A tryptophan, the only one in the target chain, sits in a loop beside a stretch of β-strand and several helices. Together they form the site addressed here on FabG, the bacterial 3-oxoacyl-[acyl-carrier-protein] reductase.

Target sequence: MLAESISSLAPLVKELGARGIVVNTIAPCAIETDFGGGVVRDDSKTNAHIAGATALGRVGLPDDVGGAVAALLLEGTHWINGQRIEVSGGMML

Starting 88-residue minibinder: QWENVTIVQPRDGKGDVIIFIRDERSGRVRPIVMPPPESPEDRRRWRERIIRETVRHLDHPPPEPVYPGGPDMPDVIREVLRRLRRLQ

This is the structural model for those sequences.
Amino acid sequence: MLAESISSLAPLVKELGARGIVVNTIAPCAIETDFGGGVVRDDSKTNAHIAGATALGRVGLPDDVGGAVAALLLEGTHWINGQRIEVSGGMML
Amino acid sequence: QWENVTIVQPRDGKGDVIIFIRDERSGRVRPIVMPPPESPEDRRRWRERIIRETVRHLDHPPPEPVYPGGPDMPDVIREVLRRLRRLQ
């Protein structure tokens, strides 16, 4: 089977698609949160390392993920189905 | 350390939006069920509410039940949909 997230969802995406239900996954990278004791947010060396490895030049925020969610809720995006979308700012490209 | 956000939504906007936040390393899943907007005029506030809930869960994850052994994501989604709203 394919990668875990895609292969785990593929039969369900097909079944739910027949019912007009859309399923997608947003996969964020290094986001400033309380995760790990807040190291990405609070340790300046870790933050700077990630920012430097990110094409958009900063560490992501929870709001960046929220924005991606909002985009997928818009009516014009409902042909996007069964996808895993990395929300990474271009990290490690 | 990564948490994935899976969004399950009806194309016609008539039904719940279900959001699953899954920790890929532990398999822990936190579902968020958001009922549809009461009217088309409420759609922007409804989207903003969904965003705020998603951000809150990502920023400050609350304690949640852990599905044993990292459950199969399709089974989790199906069970939650069945419990919270009739399949359409």

Every structure and outcome below is computed, with the interface judged from predictions and nothing measured. At the start, the binder's first strand pairs with the target's backbone from G20 to I26, while its first helix lies across target P62 to L74. Each round mutates the running best, initially this starting binder.

## Round 1: E3D/R11N/L81I

Binder R11 hydrogen-bonds to target G20 and H78 and leans on V22 and W79. Binder E3 grazes target P28, and L81 has no stable partner. Would this variant bind more weakly or more strongly?

Probably neither: the predictions are roughly equal. The binder shifts, taking D3 to target I21 and N11 to C29 and a hydrogen bond with R84, while I81 stays free. New contacts may offset those lost.

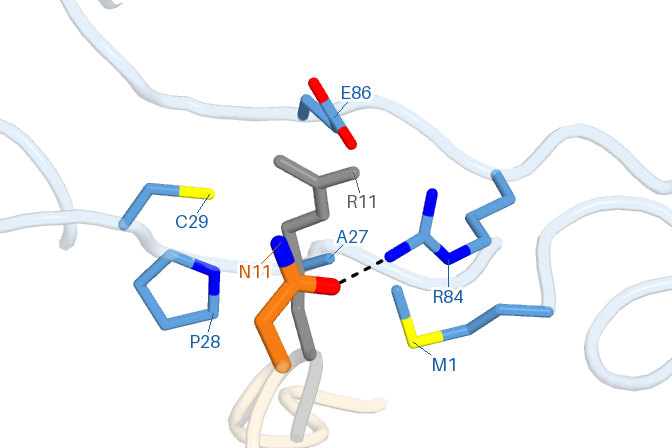
R11N near target C29 and R84, with the old binder overlaid on the new pose, the old side chain gray, the new orange and the target blue. The close-ups each come from a single predicted structure, whose polar contacts are dashed; the text goes by what most predictions agree on, which may be fewer bonds.

## Round 2: R47Q/L58Q/D59P

In the binder's first helix, R47 rests against target L74, L58 against V65 and D59 against P62, with a backbone bond to D34. Do these mutations raise, lower or preserve binding?

They are predicted to lower it. The binder moves, Q47 only skims target S8 and L12, and Q58 and P59 lose contact. Glutamine probably covers valine poorly, and proline cannot donate a backbone hydrogen bond.

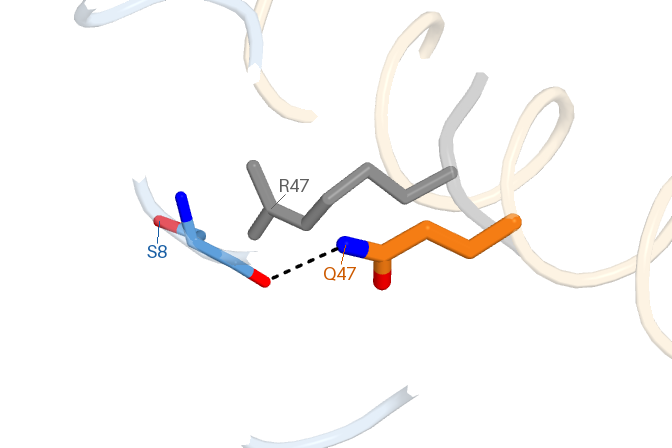
R47Q near target S8, with the old binder overlaid on the new pose.

## Round 3: V5I/P10A/R11M

Binder V5 pairs with the backbone of target I26, P10 brushes G20, I21 and H78, and R11 holds the tryptophan end of the site. With these mutations, would binding get stronger?

No, it is expected to weaken. I5 now meets target I21, A10 grazes I26 and V69, and M11 reaches L2. The strand has realigned, apparently into a poorer fit.

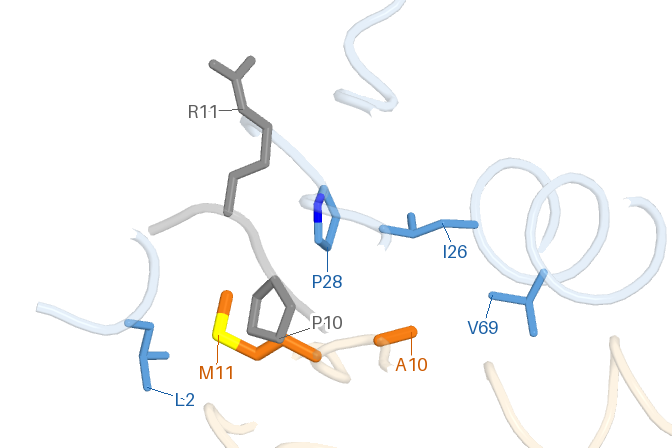
R11M and P10A near target L2, I26 and V69, with the old binder overlaid on the new pose.

## Round 4: N4D/R47Q/L58A

Binder N4 lies against target T25 and A27, R47 against L74 and L58 against V65. Does the variant hold on as well as before?

No, in the model it holds less well. In a shifted pose, D4 gains a salt bridge to target R84 and a hydrogen bond to S5. Q47 moves to target G67 and A70, and A58 loses touch. The new polar bonds seemingly cannot repay the helix's lost packing.

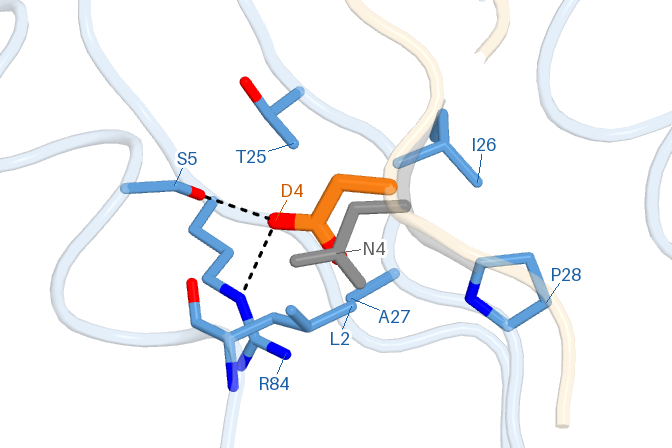
N4D with target S5, T25, A27 and R84.

## Round 5: D59Y/H60Q/L87Y

Binder D59 touches target P62 and bonds to the backbone of D34, bringing like charges together. Binder H60 also hydrogen-bonds to D34, while L87 is free. Would this variant outcompete the running best?

Yes, plausibly: it is predicted to bind better and becomes the running best. Y59 rests on target P62, Q60 and Y87 have no lasting contacts, and a shift brings binder R78 onto target L12. Replacing a repelled acid with a ring that suits proline may help, though no mutation is tested alone.

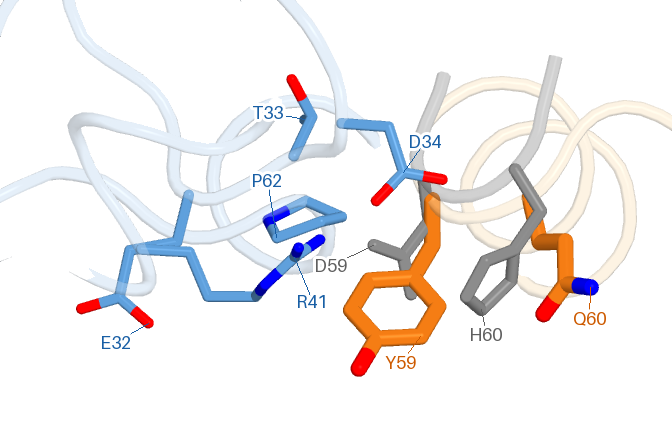
D59Y and H60Q with target D34 and P62.

## Round 6: T6V/P10D/R85P

Binder T6 hydrogen-bonds to target T25, P10 lightly touches G20, I21 and H78, and R85 is unengaged. Is the variant a weaker binder or a stronger one?

Probably neither; the computed results are similar, so the running best stays. V6 gives up the hydrogen bond but touches target L9, perhaps an even trade. D10 remains peripheral and P85 makes no contact.

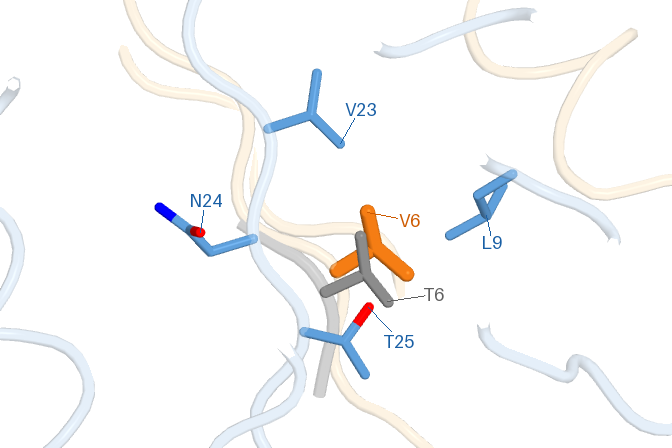
T6V with target L9 and T25.

## Round 7: R43K/R47K/I77L

Binder R43 forms a salt bridge with target E75, R47 lies over L73 and L74, and I77 meets L12. Do these conservative mutations raise, lower or preserve binding?

They lower it, by prediction. The binder docks differently, with K47 at target S8 and both K43 and L77 disengaged. Lysine keeps the charge, but arginine's reach and flat tip may matter here.

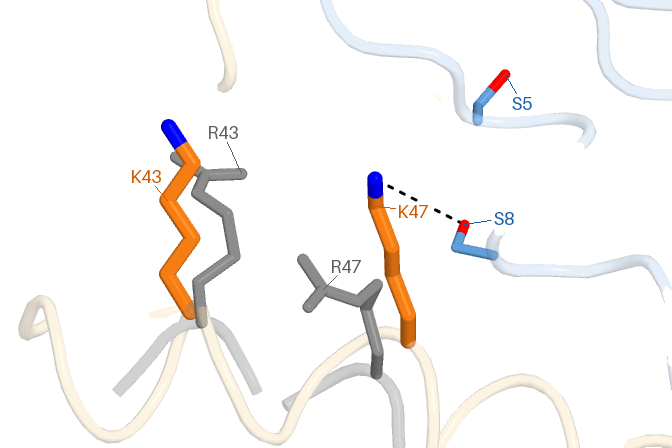
R47K and R43K near target S5 and S8, with the old binder overlaid on the new pose.

## Round 8: V5F/R25Q/R43P

Binder V5 pairs with target I26, R25 skims F35, and R43 bridges to E75. Would these mutations strengthen binding?

No, predicted binding falls sharply. In a different pose, F5 bonds to the backbone of target V22 and N24 and lies against I21 and V23. Q25 and P43 make no stable contact. The bulky ring may displace the strand, while proline removes the salt bridge and could distort the helix.

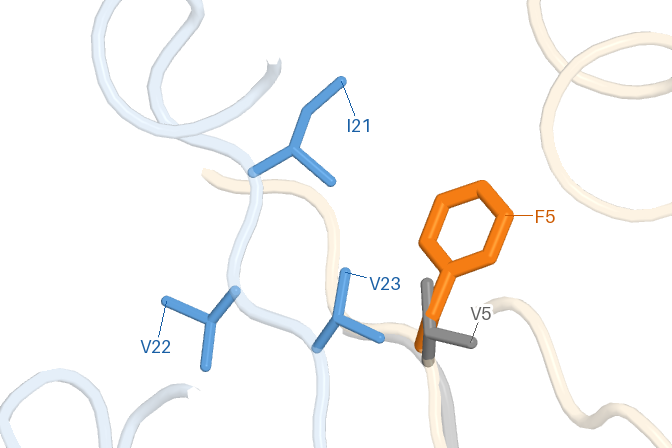
V5F near target I21, V22 and V23, with the old binder overlaid on the new pose.

## Round 9: Y59F/P74L/I77T

Binder Y59 sits on target P62. In the binder's second helix, P74 touches target L9 and L12, and I77 also meets L12. Does the variant keep as good a grip?

No, its modelled grip is weaker. F59 spreads over target I31, T33, P62 and V65, but as the binder shifts, L74 and T77 touch only L12. Binder L58 and R78 lose their packing against target V65 and L12, which may outweigh the ring's gains.

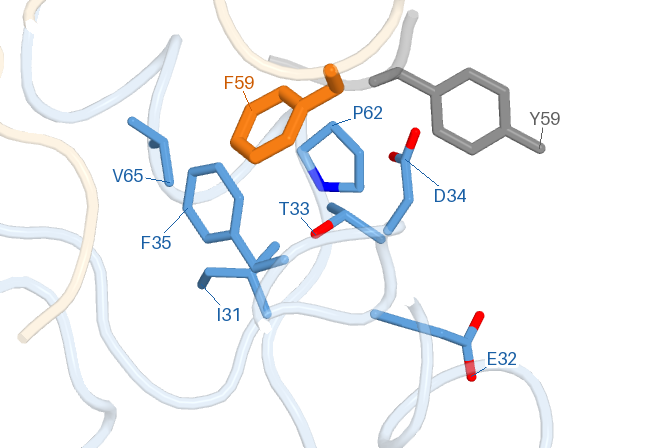
Y59F with target I31, T33, P62 and V65.

## Round 10: Q9I/I50Y/V55L

Binder Q9 hydrogen-bonds to the backbone of target V22 and L72. Binder I50 covers target L73, and V55 meets P62 and D63. Would this variant win a contest with the running best?

No, it is predicted to lose badly. The binder relocates: I9 pairs with target I26, L55 moves to L12, L16 and V23, and Y50 loses contact. Isoleucine cannot make glutamine's side-chain bond, and the larger helix residues may not fit the original seat.

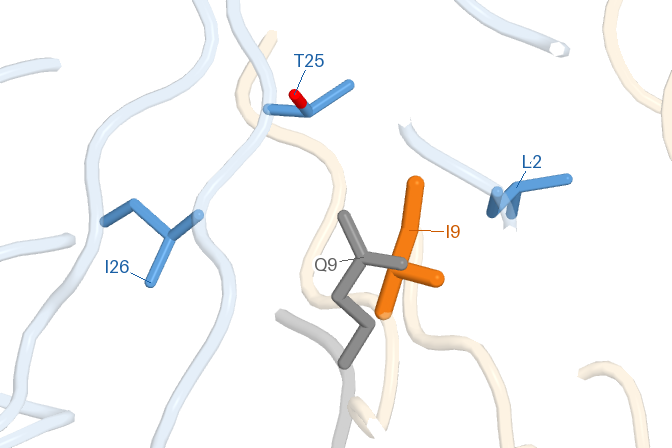
Q9I near target T25 and I26, with the old binder overlaid on the new pose.

## Round 11: Q9R/I51L/L58A

Binder Q9 bonds to target V22 and L72, I51 lies on G66 and A70, and L58 covers V65. Will binding be weaker or stronger?

Weaker, the prediction suggests. R9 keeps both bonds and adds one to target T77, but L51 and A58 merely graze D63 and F35. Binder R43 also loses its bridge to target E75, so a loosened first helix is the likelier cause.

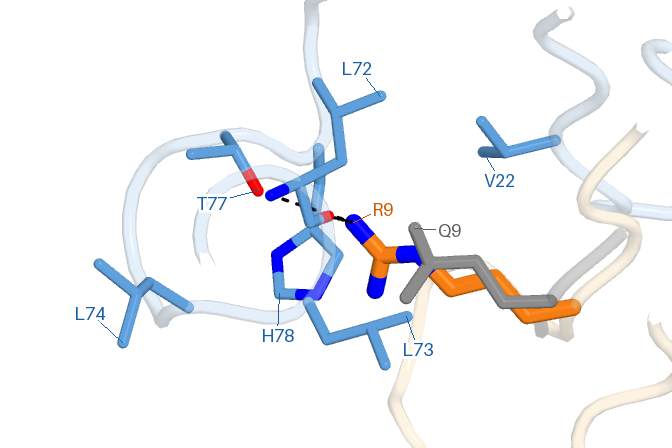
Q9R with target V22, L72, L73 and T77.

## Round 12: T6L/I7L/R78Q

Binder T6 bonds to target T25, and I7 pairs with N24 while nestling among I26, V69 and L72. Binder R78 touches target L12 and bridges to E15. Is binding raised, lowered or preserved?

It is lowered in the model. The binder shifts, L6 meets target V23, and L7 keeps its contacts and adds L73, but Q78 disengages. Since T6V was tolerated without the T25 bond, the lost salt bridge or the leucines' shape seems more suspect.

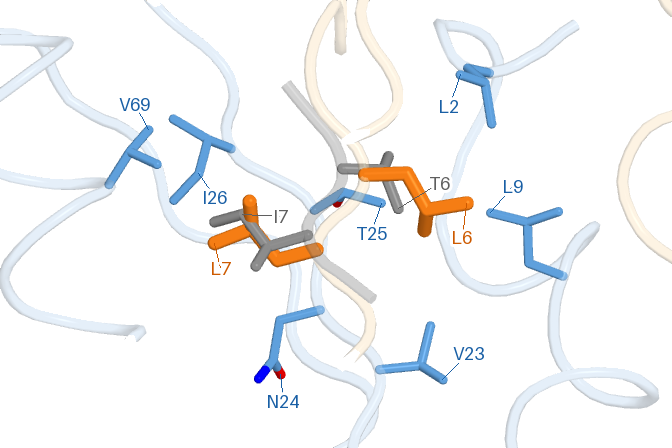
I7L and T6L with target V23, N24, T25, I26 and V69.

## Round 13: V5I/R11L/I50H

Binder V5 pairs with target I26, R11 engages G20, V22 and H78, and I50 covers L73. Would binding improve with these mutations?

No, it is expected to become far weaker. I5 keeps its pairing and L11 most of its contacts, though not the bond to target H78. The binder shifts, and both H50 and R47 let go of target L73. A polar ring probably suits that leucine poorly, although the other mutations may contribute.

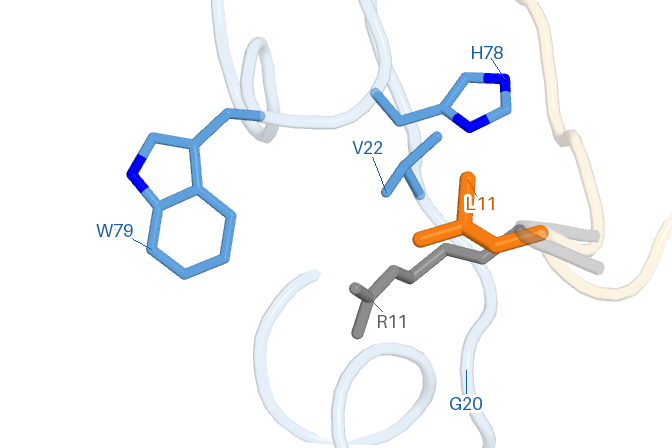
R11L with target G20, V22, H78 and W79.

## Round 14: I19L/L81A/R85K

Binder I19 just reaches target V69, L81 rests against L16, and R85 has no regular partner. Does the variant hold the target as well?

No, its predicted hold is poorer. L19 settles against target V69, but A81 loses L16 and K85 stays free. The target's E75, L73 and L9 also lose contacts, suggesting that both binder helices sit less snugly.

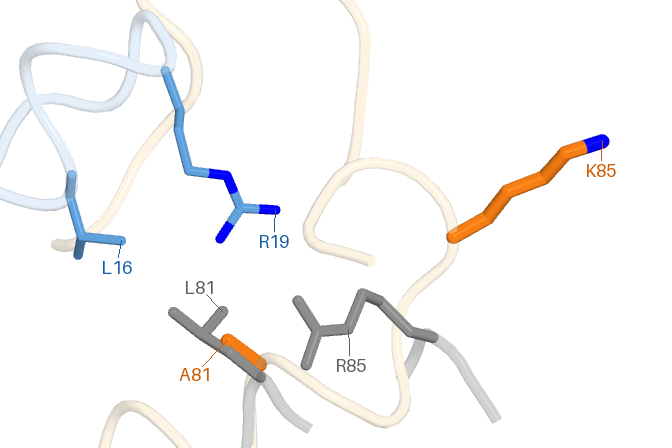
L81A and R85K with target L16 and R19.

## Round 15: I51A/P74A/R85Q

Binder I51 lies on target G66 and A70, P74 touches L9 and L12, and R85 is free. Would this variant outcompete the running best?

Yes, plausibly: predicted binding improves, and it becomes the running best. A51 keeps target G66, A74 keeps L9, and Q85 stays unengaged. Binder Y59 now extends to target I31 and T33, and Q9 bonds to H78. Smaller side chains may let the helices settle, but other contacts disappear, so the explanation is uncertain.

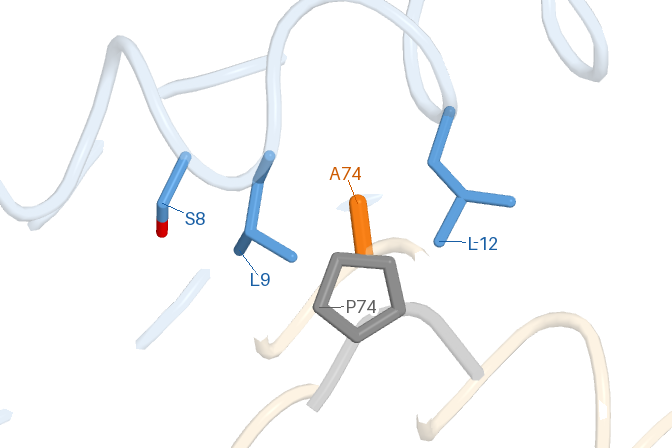
P74A with target S8, L9 and L12.

## Round 16: N4K/I50E/Y59S

Binder N4 touches target T25, I50 covers L73, and Y59 spans I31, T33 and P62. Would the variant bind more weakly or more strongly?

Far more weakly, by prediction. The binder adopts another pose, with K4 among target V22, L73 and H78, while E50 and S59 lose contact. Making two nonpolar contacts polar probably unseats the first helix.

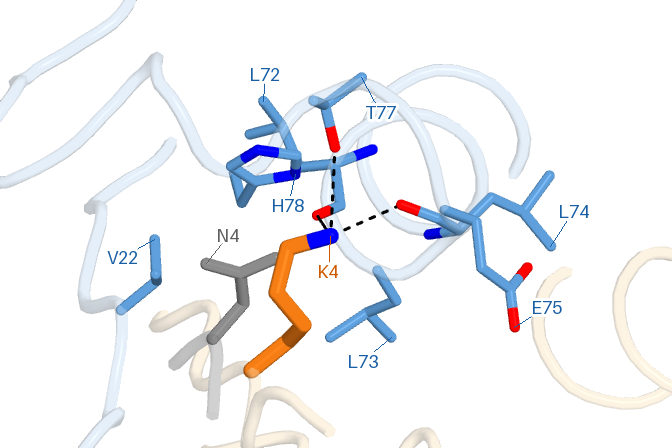
N4K near target V22, L73, T77 and H78, with the old binder overlaid on the new pose.

## Round 17: V5A/I7V/R11K

Binder V5 pairs with target I26, and I7 pairs with N24 while touching V69 and L72. Binder R11 bonds to target G20 and H78 and leans on V22 and W79. Do these mutations raise, lower or preserve binding?

They are predicted to preserve it, and the running best stays. V7 loses target V69 and L72, and K11 loses V22 and W79, yet the backbone bonds of all three positions survive. The strand seems to rely mainly on those bonds.

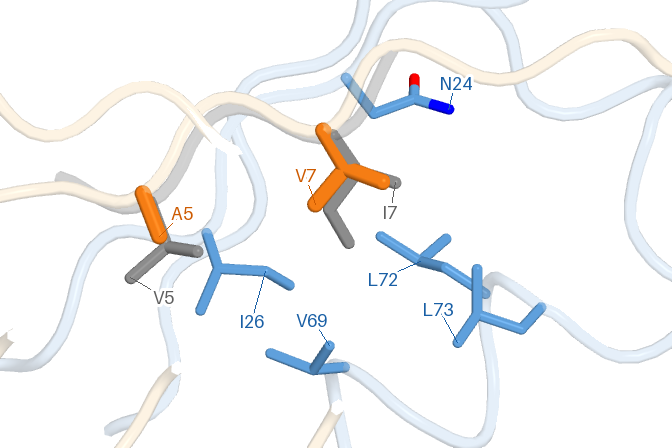
I7V and V5A with target N24, I26, V69 and L72.

## What the target wants

The best design carries D59Y/H60Q/L87Y from round 5 and I51A/P74A/R85Q from round 15. It is predicted to bind better than the start, with a confidently modelled interface.

Final sequence: QWENVTIVQPRDGKGDVIIFIRDERSGRVRPIVMPPPESPEDRRRWRERIARETVRHLYQPPPEPVYPGGPDMADVIREVLRRLQRYQ

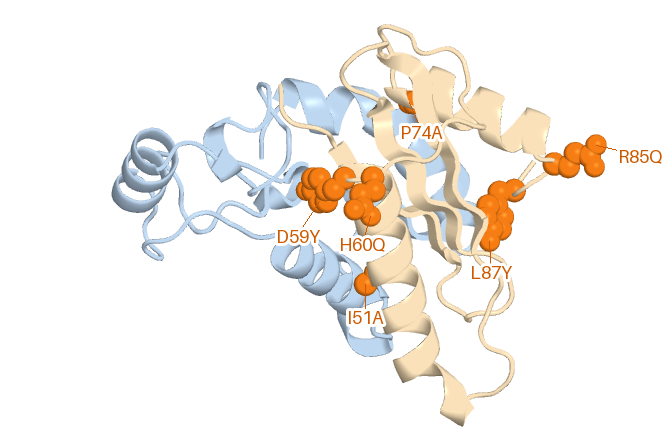
The whole final complex, with the target pale blue, the binder pale orange and the side chains that differ from the start as orange spheres.

Because mutations came in groups, advice on single positions is inference. The predictions favor a strand whose positions 5, 7, 9 and 11 pair with target I26, N24, V22 and G20. Smaller side chains are tolerated at 5 and 7, and glutamine at 9 suits the target's L72 backbone and H78. Position 11 does best with a polar or basic residue.

In the first helix, they favor R43 opposite target E75, R47 and I50 over L73, a small residue at 51 against G66, and tyrosine at 59 over I31, T33 and P62. The second helix offers A74 and I77 to target L9 and L12, and R78 to E15. At the tail, binder Y87 meets target I21 and R19.

The predictions argue against added bulk at binder position 5, an acid beside target D34, and replacing the arginines at 43 and 47. Above all, they favor keeping I50: every variant with a ring or a charge there loses that residue's contact with target L73 and is predicted to bind far worse.